A binder at this site had to cover exposed aromatic rings and a glycine- and serine-rich stretch of loop, while also meeting the backbone polar groups and acidic side chains around them. The target was a DUF2690 domain-containing protein from Micromonospora, possibly a single domain of it, and the binder was an 85-residue helical minibinder.

Target sequence: MAATSGCGSVCDRKDPDTYYATVDGKTMRCNFIDVETPYSATYVELRYSPFCRTAWARQTGSFGWLSGVLVQSYNSNGTLRMTVDDTGSSGSWSLMVNDKGMTARACFYQYDTEWDYEAGNRRIMYCTARY

Starting binder sequence: QVTNKEIKEGGRAVFRFLREQMKKNPENKEFAKEILKILRNQGPLSDEIIREWIEAVERLLRYFPDENQSVLRKFLEILERYRRQ

Predicted starting complex, target first:
């Protein structure tokens, strides 16, 4: 796919499969056309939309309610920009982060107990390279 | 197919239900903690884990016959669909 202007920060925390992004006069879901999987790790894929220039994490195993996936966005200087997980997602994936002029990685996470879930204390376990 | 979203949302809703029951009546604490320990499993889902969870939810339905059971019944339905696939 030819390079687009991308969705920009408007797509941050939007669902790749239910949010309709408007980019260069076209309106479609980011999880629709020419979606790539640049990297994979244990139980997680990094997904990339060339249309939206967004990234998200897709889970590739079946786990209970204390596990999931997240995507981490990094600024061009290498600092962490934001972490977005699968809360509120329409499927087995994280919400999106903008990936235009930035990089992102996808990670699998687990909470050790329900109380760790309530406290927001999770372990980030398996992560992809940044794309 | 049953998605990780359904499993995740269902289990988290059951946790919230149990937390509220523990707040309402402290005598529910030991039973609720027992069930939560069963549902805490962290490994990849297997037929045995799903059967254990179904049994745990069935125990919850018997223990809380008068409480709003829609959360429990929904999770049971999700687990039963997962077992069949």
């Amino acid at each position: 796919m030819a390079a687009t202007s991308g969705c920009g920060s408007v797509c941050d925390r939007k669902d790749p499969d239910t949010y309709y992004a408007t980019v260069d006069g076209k309106t479609m879901r980011c999880n629709f056309i020419d979606v790539e999987t640049p990297y994979s790790a244990t139980y997680v894929e990094l997904r990339y939309s060339p249309f939206c220039r967004t990234a998200w994490a897709r889970q590739t195993g079946s786990f209970g309610w204390l596990s999931g996936v997240l995507v981490q966005s990094y600024n061009s200087n290498g600092t962490l920009r934001m972490t977005v997980d699968d809360t509120g997602s329409s499927g087995s994936w994280s919400l999106m982060v903008n990936d235009k002029g930035m990089t992102a990685r996808a990670c699998f996470y687990q909470y050790d107990t329900e109380w760790d879930y309530e406290a927001g204390n999770r372990r980030i376990m398996y992560c992809t390279a940044r794309y | 197919q049953v998605t990780n979203k359904e499993i995740k949302e269902g289990g988290r809703a059951v946790f919230r239900f149990l937390r509220e029951q523990m707040k309402k009546n402290p005598e529910n604490k030991e039973f609720a903690k027992e069930i939560l320990k069963i549902l805490r499993n962290q490994g990849p889902l297997s037929d045995e884990i799903i059967r254990e969870w179904i049994e745990a939810v069935e125990r919850l339905l018997r223990y809380f016959p008068d409480e709003n059971q829609s959360v429990l019944r929904k999770f049971l339905e999700i687990l039963e669909r997962y077992r069949r696939q």

All structures and binding changes described here came from computational prediction, with no laboratory measurement. Each design made one substitution in the binder and was compared with the parent, the best design up to that point.

## Design 1: position 5

Lysine 5, in the binder's first helix, was changed to arginine. The lysine had rested against the target's Ser90 and Gly91. The prediction was essentially unchanged, and the parent was kept. Arginine preserved that packing and added a hydrogen bond to the Ser90 backbone, so either long basic residue appeared to suit this loop.

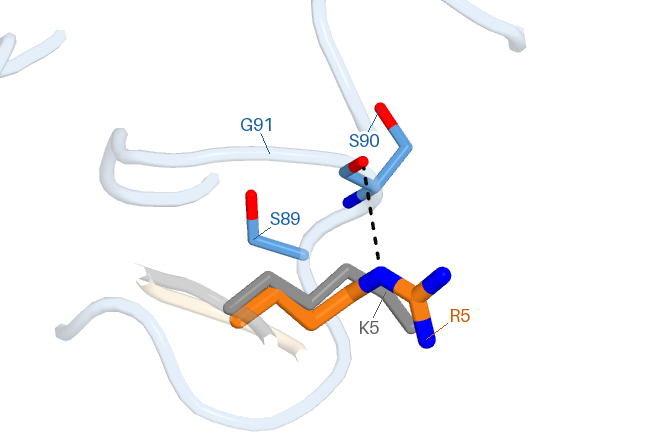
Lysine 5 to arginine near the target's Ser89, Ser90 and Gly91, with the old side chain in gray, the new one in orange and target residues in blue. The close-ups each come from a single predicted structure, whose polar contacts are dashed; only those that persist from model to model count as bonds in the text.

## Design 2: position 12

Arginine 12 in the first helix became lysine. It had lain against the target's Trp65 and Tyr117 and hydrogen-bonded to the Trp65 backbone. The design came out ahead in the prediction and became the parent. Lysine kept the aromatic packing without the hydrogen bond. Elsewhere, the binder's Asn4 gained contact with the target's Ser62, while Tyr82 lost it and Lys8 lost its salt bridge to the target's Asp86. These contacts did not clearly explain the gain, though a slimmer side chain may have let the helix settle better.

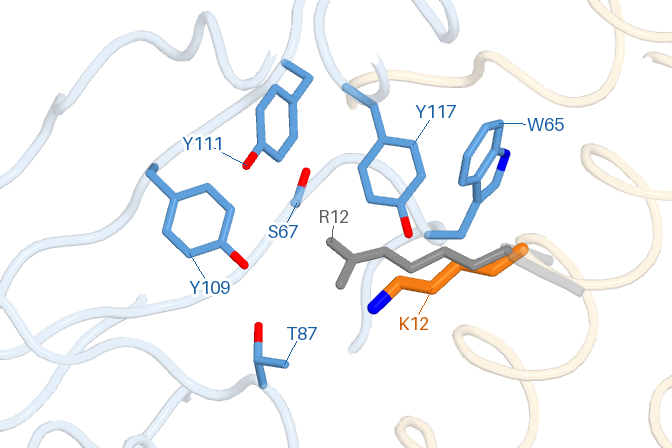
Arginine 12 to lysine, with target residues including Trp65 and Tyr117.

## Design 3: position 42

Glutamine 42, in the loop after the second helix, was replaced by lysine. It had contacted the target's Gln110 through both backbone and side chain, and hydrogen-bonded to the backbone of Tyr111 and Asp112. The design finished level with the parent in the prediction and was set aside. Lysine kept the backbone bond and packing with Gln110 and formed a salt bridge to Asp112. Lost side-chain hydrogen bonds and the nearby positive charge of the target's Arg123 may have offset that bridge.

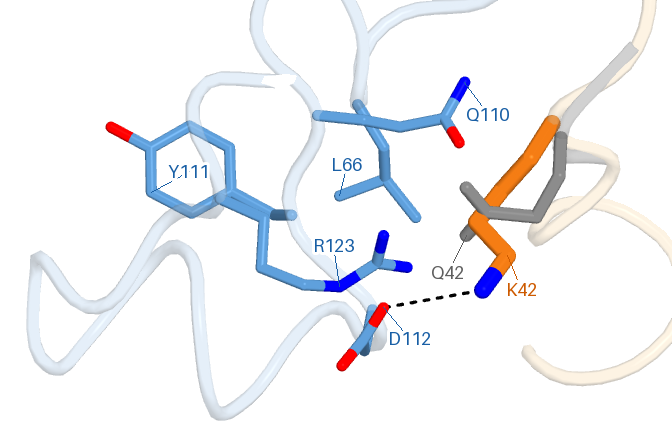
Glutamine 42 to lysine among target residues including Gln110, Asp112 and Arg123.

## Design 4: position 11

Glycine 11 in the first helix, which only grazed the target's Trp65, was changed to tyrosine. The result was a large predicted loss, and the parent stayed. The complex could not be modelled with confidence, so there were no reliable contacts to interpret. Possibly a rigid ring was too bulky for the gap.

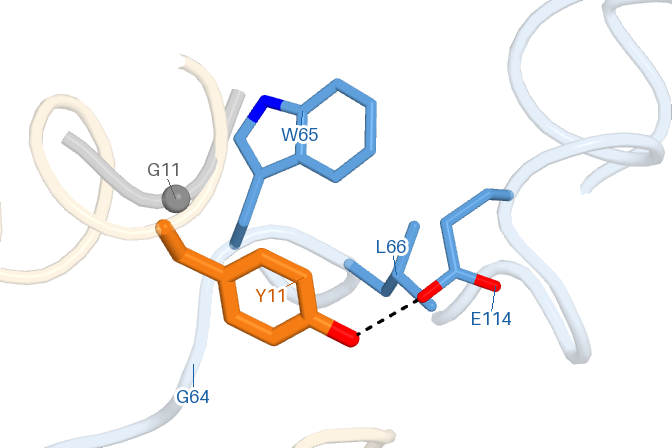
Glycine 11 to tyrosine beside the target's Gly64, Trp65, Leu66 and Glu114.

## Design 5: position 12

Lysine 12, lying against the target's Trp65 and Tyr117, became phenylalanine. This was computed to be strongly unfavorable and was dropped. Phenylalanine touched both aromatic residues, but contacts shifted along the helix: the binder's Asn4 lost the target's Ser62 and Phe63, while Lys8 gained bonds to Asp86 and Tyr109. Since lysine and arginine both fared better, the position seemed to prefer a flexible chain with a charged tip.

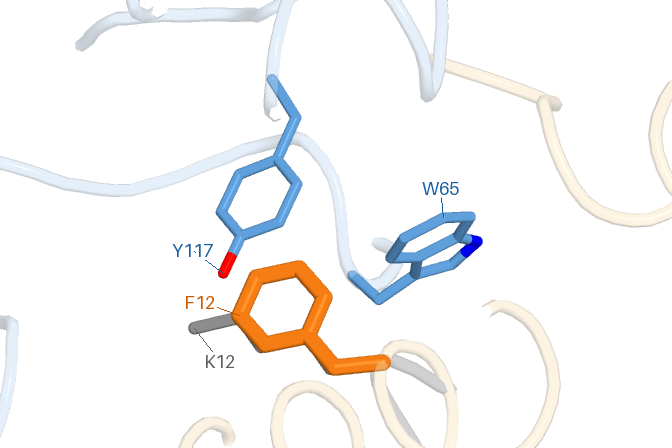
Lysine 12 to phenylalanine next to the target's Trp65 and Tyr117.

## Design 6: position 40

Arginine 40, at the end of the second helix, was changed to proline. It had touched the target's Leu66 and Thr113 and formed a salt bridge with Glu114. The substitution was computed to be neutral and was not retained. Proline sat against the target's Trp65, Leu66 and Glu114, and the binder's Arg19 and Leu36 gained contact with Trp115. Either this packing made up for the salt bridge or the bridge had contributed little.

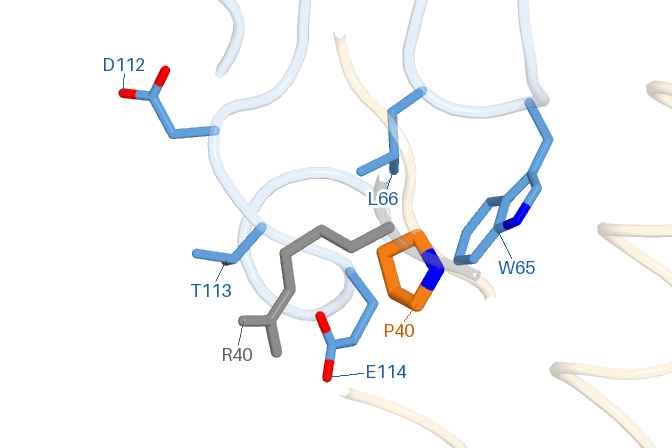
Arginine 40 to proline, with target residues including Trp65, Leu66 and Glu114.

## Design 7: position 4

Asparagine 4, near the start of the first helix, became glycine. It had hydrogen-bonded to the target's Gln59 and the Phe63 backbone and leaned on Ser62. The design came out behind in the prediction, leaving the parent in place. Glycine merely brushed the target's Ser92, and the binder's Pro44 lost contact with the target's Tyr43. Removing a small polar anchor probably accounted for the loss.

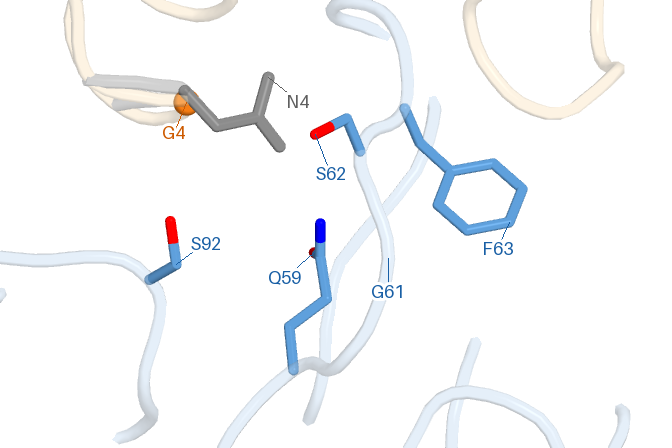
Asparagine 4 to glycine near target residues including Gln59, Ser62 and Phe63.

## Design 8: position 4

Asparagine 4, with its bonds to the target's Gln59 and Phe63, was next changed to tryptophan. The prediction put this far behind the parent, and it was discarded. Tryptophan touched a broad patch, including the target's Gln59, Phe63, Ser67 and Asp86, and hydrogen-bonded to the Phe63 and Gly64 backbone. However, neither it nor the binder's Lys8 now hydrogen-bonded to Gln59. Together with the glycine result, this suggested that a compact polar fit mattered more than contact area.

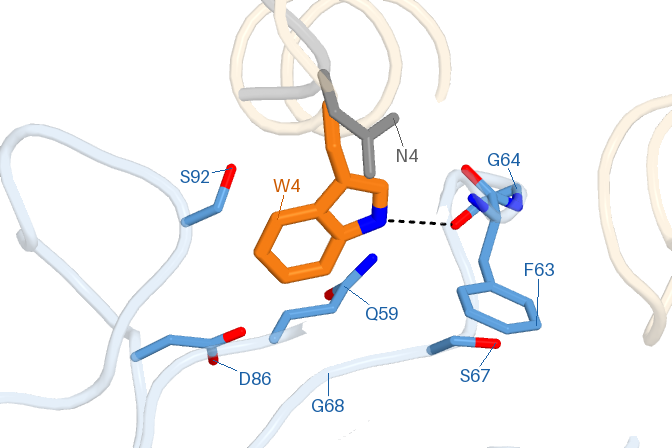
Asparagine 4 to tryptophan among target residues including Gln59, Phe63, Gly64 and Asp86.

## Design 9: position 11

Glycine 11, in faint contact with the target's Trp65, was replaced by glutamine. This gave a predicted gain, and the design became the parent. Glutamine packed against the target's Gly64 and Trp65 and hydrogen-bonded to the Trp65 backbone. The binder's Lys12 gained a hydrogen bond to the target's Tyr117, although Leu39 lost its backbone bond to Trp65. A flexible amide probably filled the gap and satisfied the loop backbone in a way that tyrosine could not.

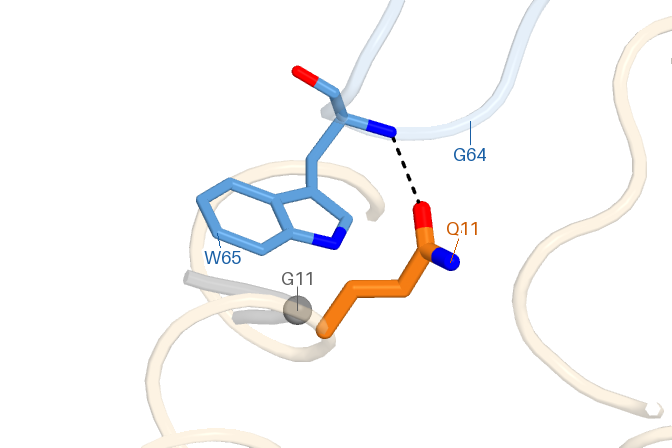
Glycine 11 to glutamine beside the target's Gly64 and Trp65.

## Design 10: position 1

Glutamine 1, at the binder's amino terminus, had no persistent contact with the target and was changed to methionine. The prediction hardly moved, so the parent was kept. Methionine likewise stayed clear of the interface.

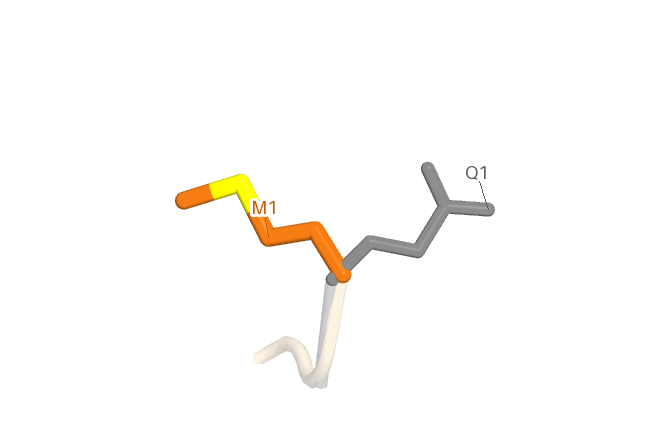
Glutamine 1 to methionine, with no target residue close enough to draw.

## Design 11: position 45

Leucine 45, in the loop after the second helix, became serine. Its backbone had hydrogen-bonded to that of the target's Ser62, and it had packed against Ser62 and Phe63. A large predicted loss followed, and the substitution was dropped. No dependable binding arrangement emerged. Serine could in principle make the same backbone bond, so the leucine side chain was probably needed to cover Phe63 or to hold the binder's loop in shape.

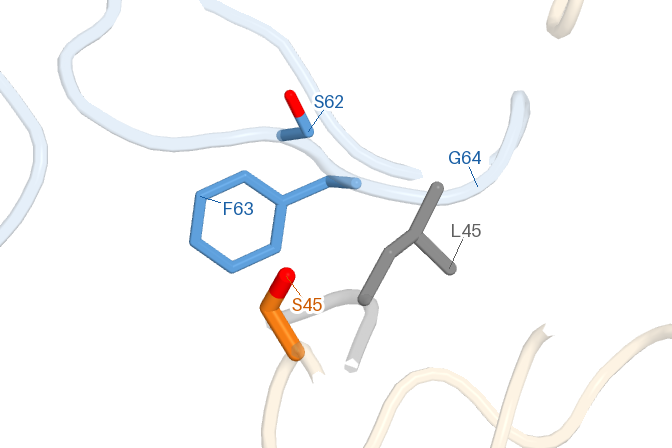
Leucine 45 to serine, laid onto the parent's pose, with the target's Ser62, Phe63 and Gly64.

## Design 12: position 29

Lysine 29 in the second helix, which made no lasting contact with the target, was changed to threonine. The design was computed to be on a par with the parent and was not adopted. Threonine was also out of the target's reach.

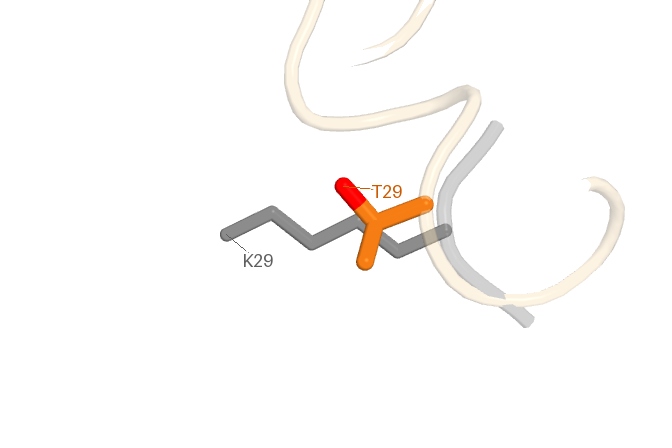
Lysine 29 to threonine, with no target residue near enough to show.

## Design 13: position 19

Arginine 19 in the first helix, salt-bridged to the target's Glu118, became lysine. There was no appreciable predicted change, and the parent remained. Lysine kept the salt bridge and packed against Glu118, suggesting that either positive side chain could serve.

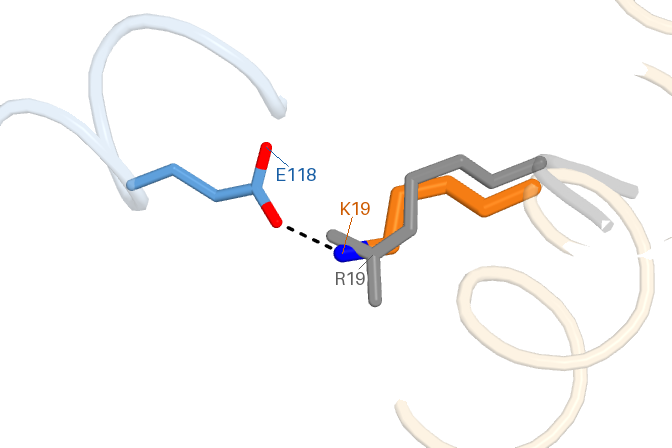
Arginine 19 to lysine opposite the target's Glu118.

## Design 14: position 42

Glutamine 42 to lysine was tried again, now in the parent carrying Gln11. Here the glutamine had hydrogen-bonded to the target's Gln110 and the Asp112 backbone. The prediction was again about even, and glutamine stayed. Lysine held the backbone bond to Gln110 and hydrogen-bonded to the Asp112 backbone, this time without a salt bridge. The bond to Gln110 made by the binder's backbone may have mattered more than the side chain.

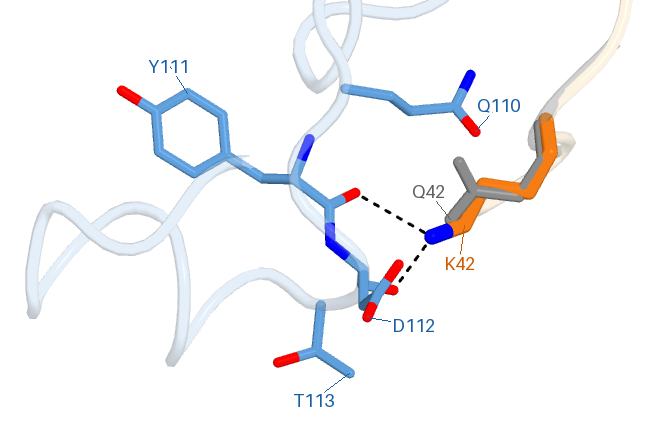
Glutamine 42 to lysine with the target's Gln110, Tyr111, Asp112 and Thr113.

## Design 15: position 82

Tyrosine 82, in the fourth helix, was changed to phenylalanine. It had hydrogen-bonded to the target's Ser62. The substitution was computed to be neutral and was not carried forward. Without the hydroxyl, the ring only skimmed Ser62, so that bond appeared dispensable.

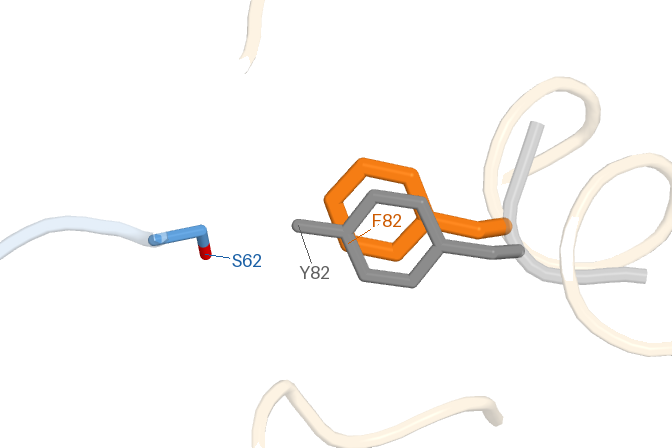
Tyrosine 82 to phenylalanine near the target's Ser62.

## Design 16: position 8

Lysine 8 in the first helix became valine. It had stretched across the target's Gly64 and Trp65 and hydrogen-bonded to Gln59 and the Ser67 backbone. This was computed to be unfavorable, and the parent was kept. Valine touched only Trp65, and the binder's Lys12 lost its packing against the target's Tyr117. The short, nonpolar side chain presumably could not replace lysine's reach or its hydrogen bonds.

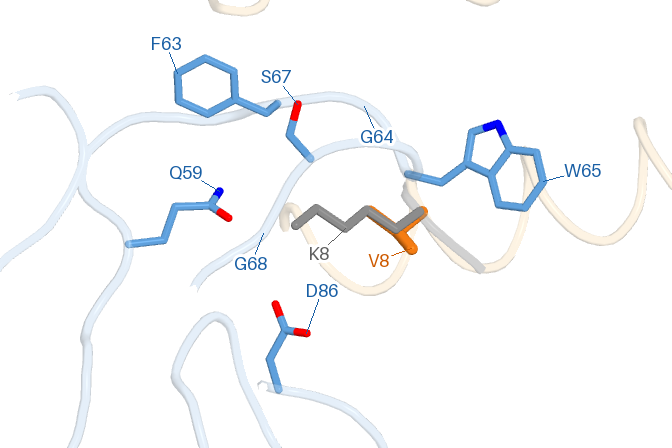
Lysine 8 to valine among target residues including Gln59, Gly64, Trp65 and Ser67.

## Design 17: position 43

Glycine 43, a binder loop residue that lightly touched the target's Ser62 and Phe63, was changed to alanine. The design tied with the parent in the prediction and was set aside. Alanine just reached Phe63, and the binder's Gln42 lost its side-chain hydrogen bonds to the target's Gln110 and Asp112, further suggesting that these contributed little.

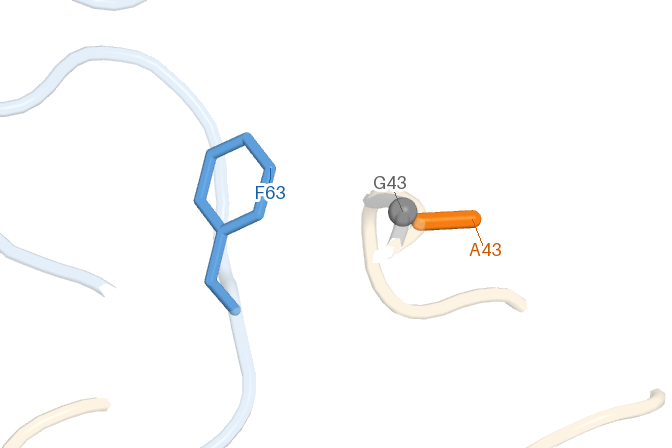
Glycine 43 to alanine beside the target's Phe63.

## What the predictions favored

The best design overall was design 9, which combined arginine 12 to lysine with glycine 11 to glutamine. It came out far ahead of the starting binder in the prediction, with a confidently modelled interface.

Final binder sequence: QVTNKEIKEGQKAVFRFLREQMKKNPENKEFAKEILKILRNQGPLSDEIIREWIEAVERLLRYFPDENQSVLRKFLEILERYRRQ

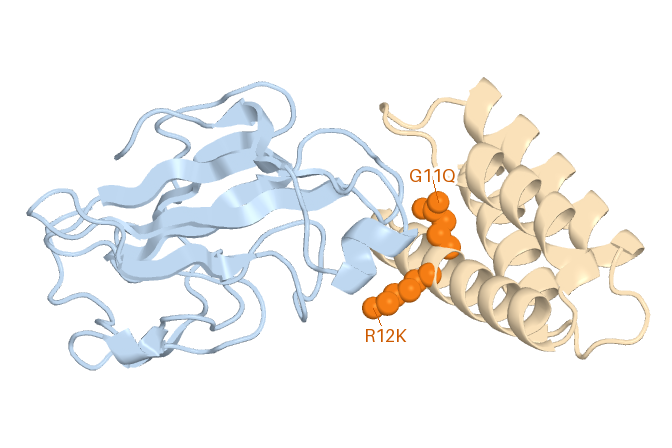
The whole final complex, with the target in pale blue, the binder in pale orange and the side chains that differ from the start as orange spheres.

The modelled interface centered on the target's loop from Ser62 to Trp65. Along the binder's first helix, the predictions favored polar side chains of the right reach: a compact Asn4 and a long Lys8 bonding to the target's Gln59 and nearby backbone, Gln11 meeting the Trp65 backbone, and Lys12 lying across Trp65 and Tyr117. In the binder's loop, they favored hydrophobic Leu45 against the target's Phe63. The binder's Phe15, Leu36 and Pro44 also packed against the target but were never varied.

The edges were more tolerant. Lysine and arginine were interchangeable at binder positions 5 and 19, and the substitutions tried at 40, 42, 43 and 82 made little predicted difference. The predictions argued against the aromatic rings tried at positions 4, 11 and 12, even beside the target's own aromatics, and against trimming the side chains at 4, 8 and 45.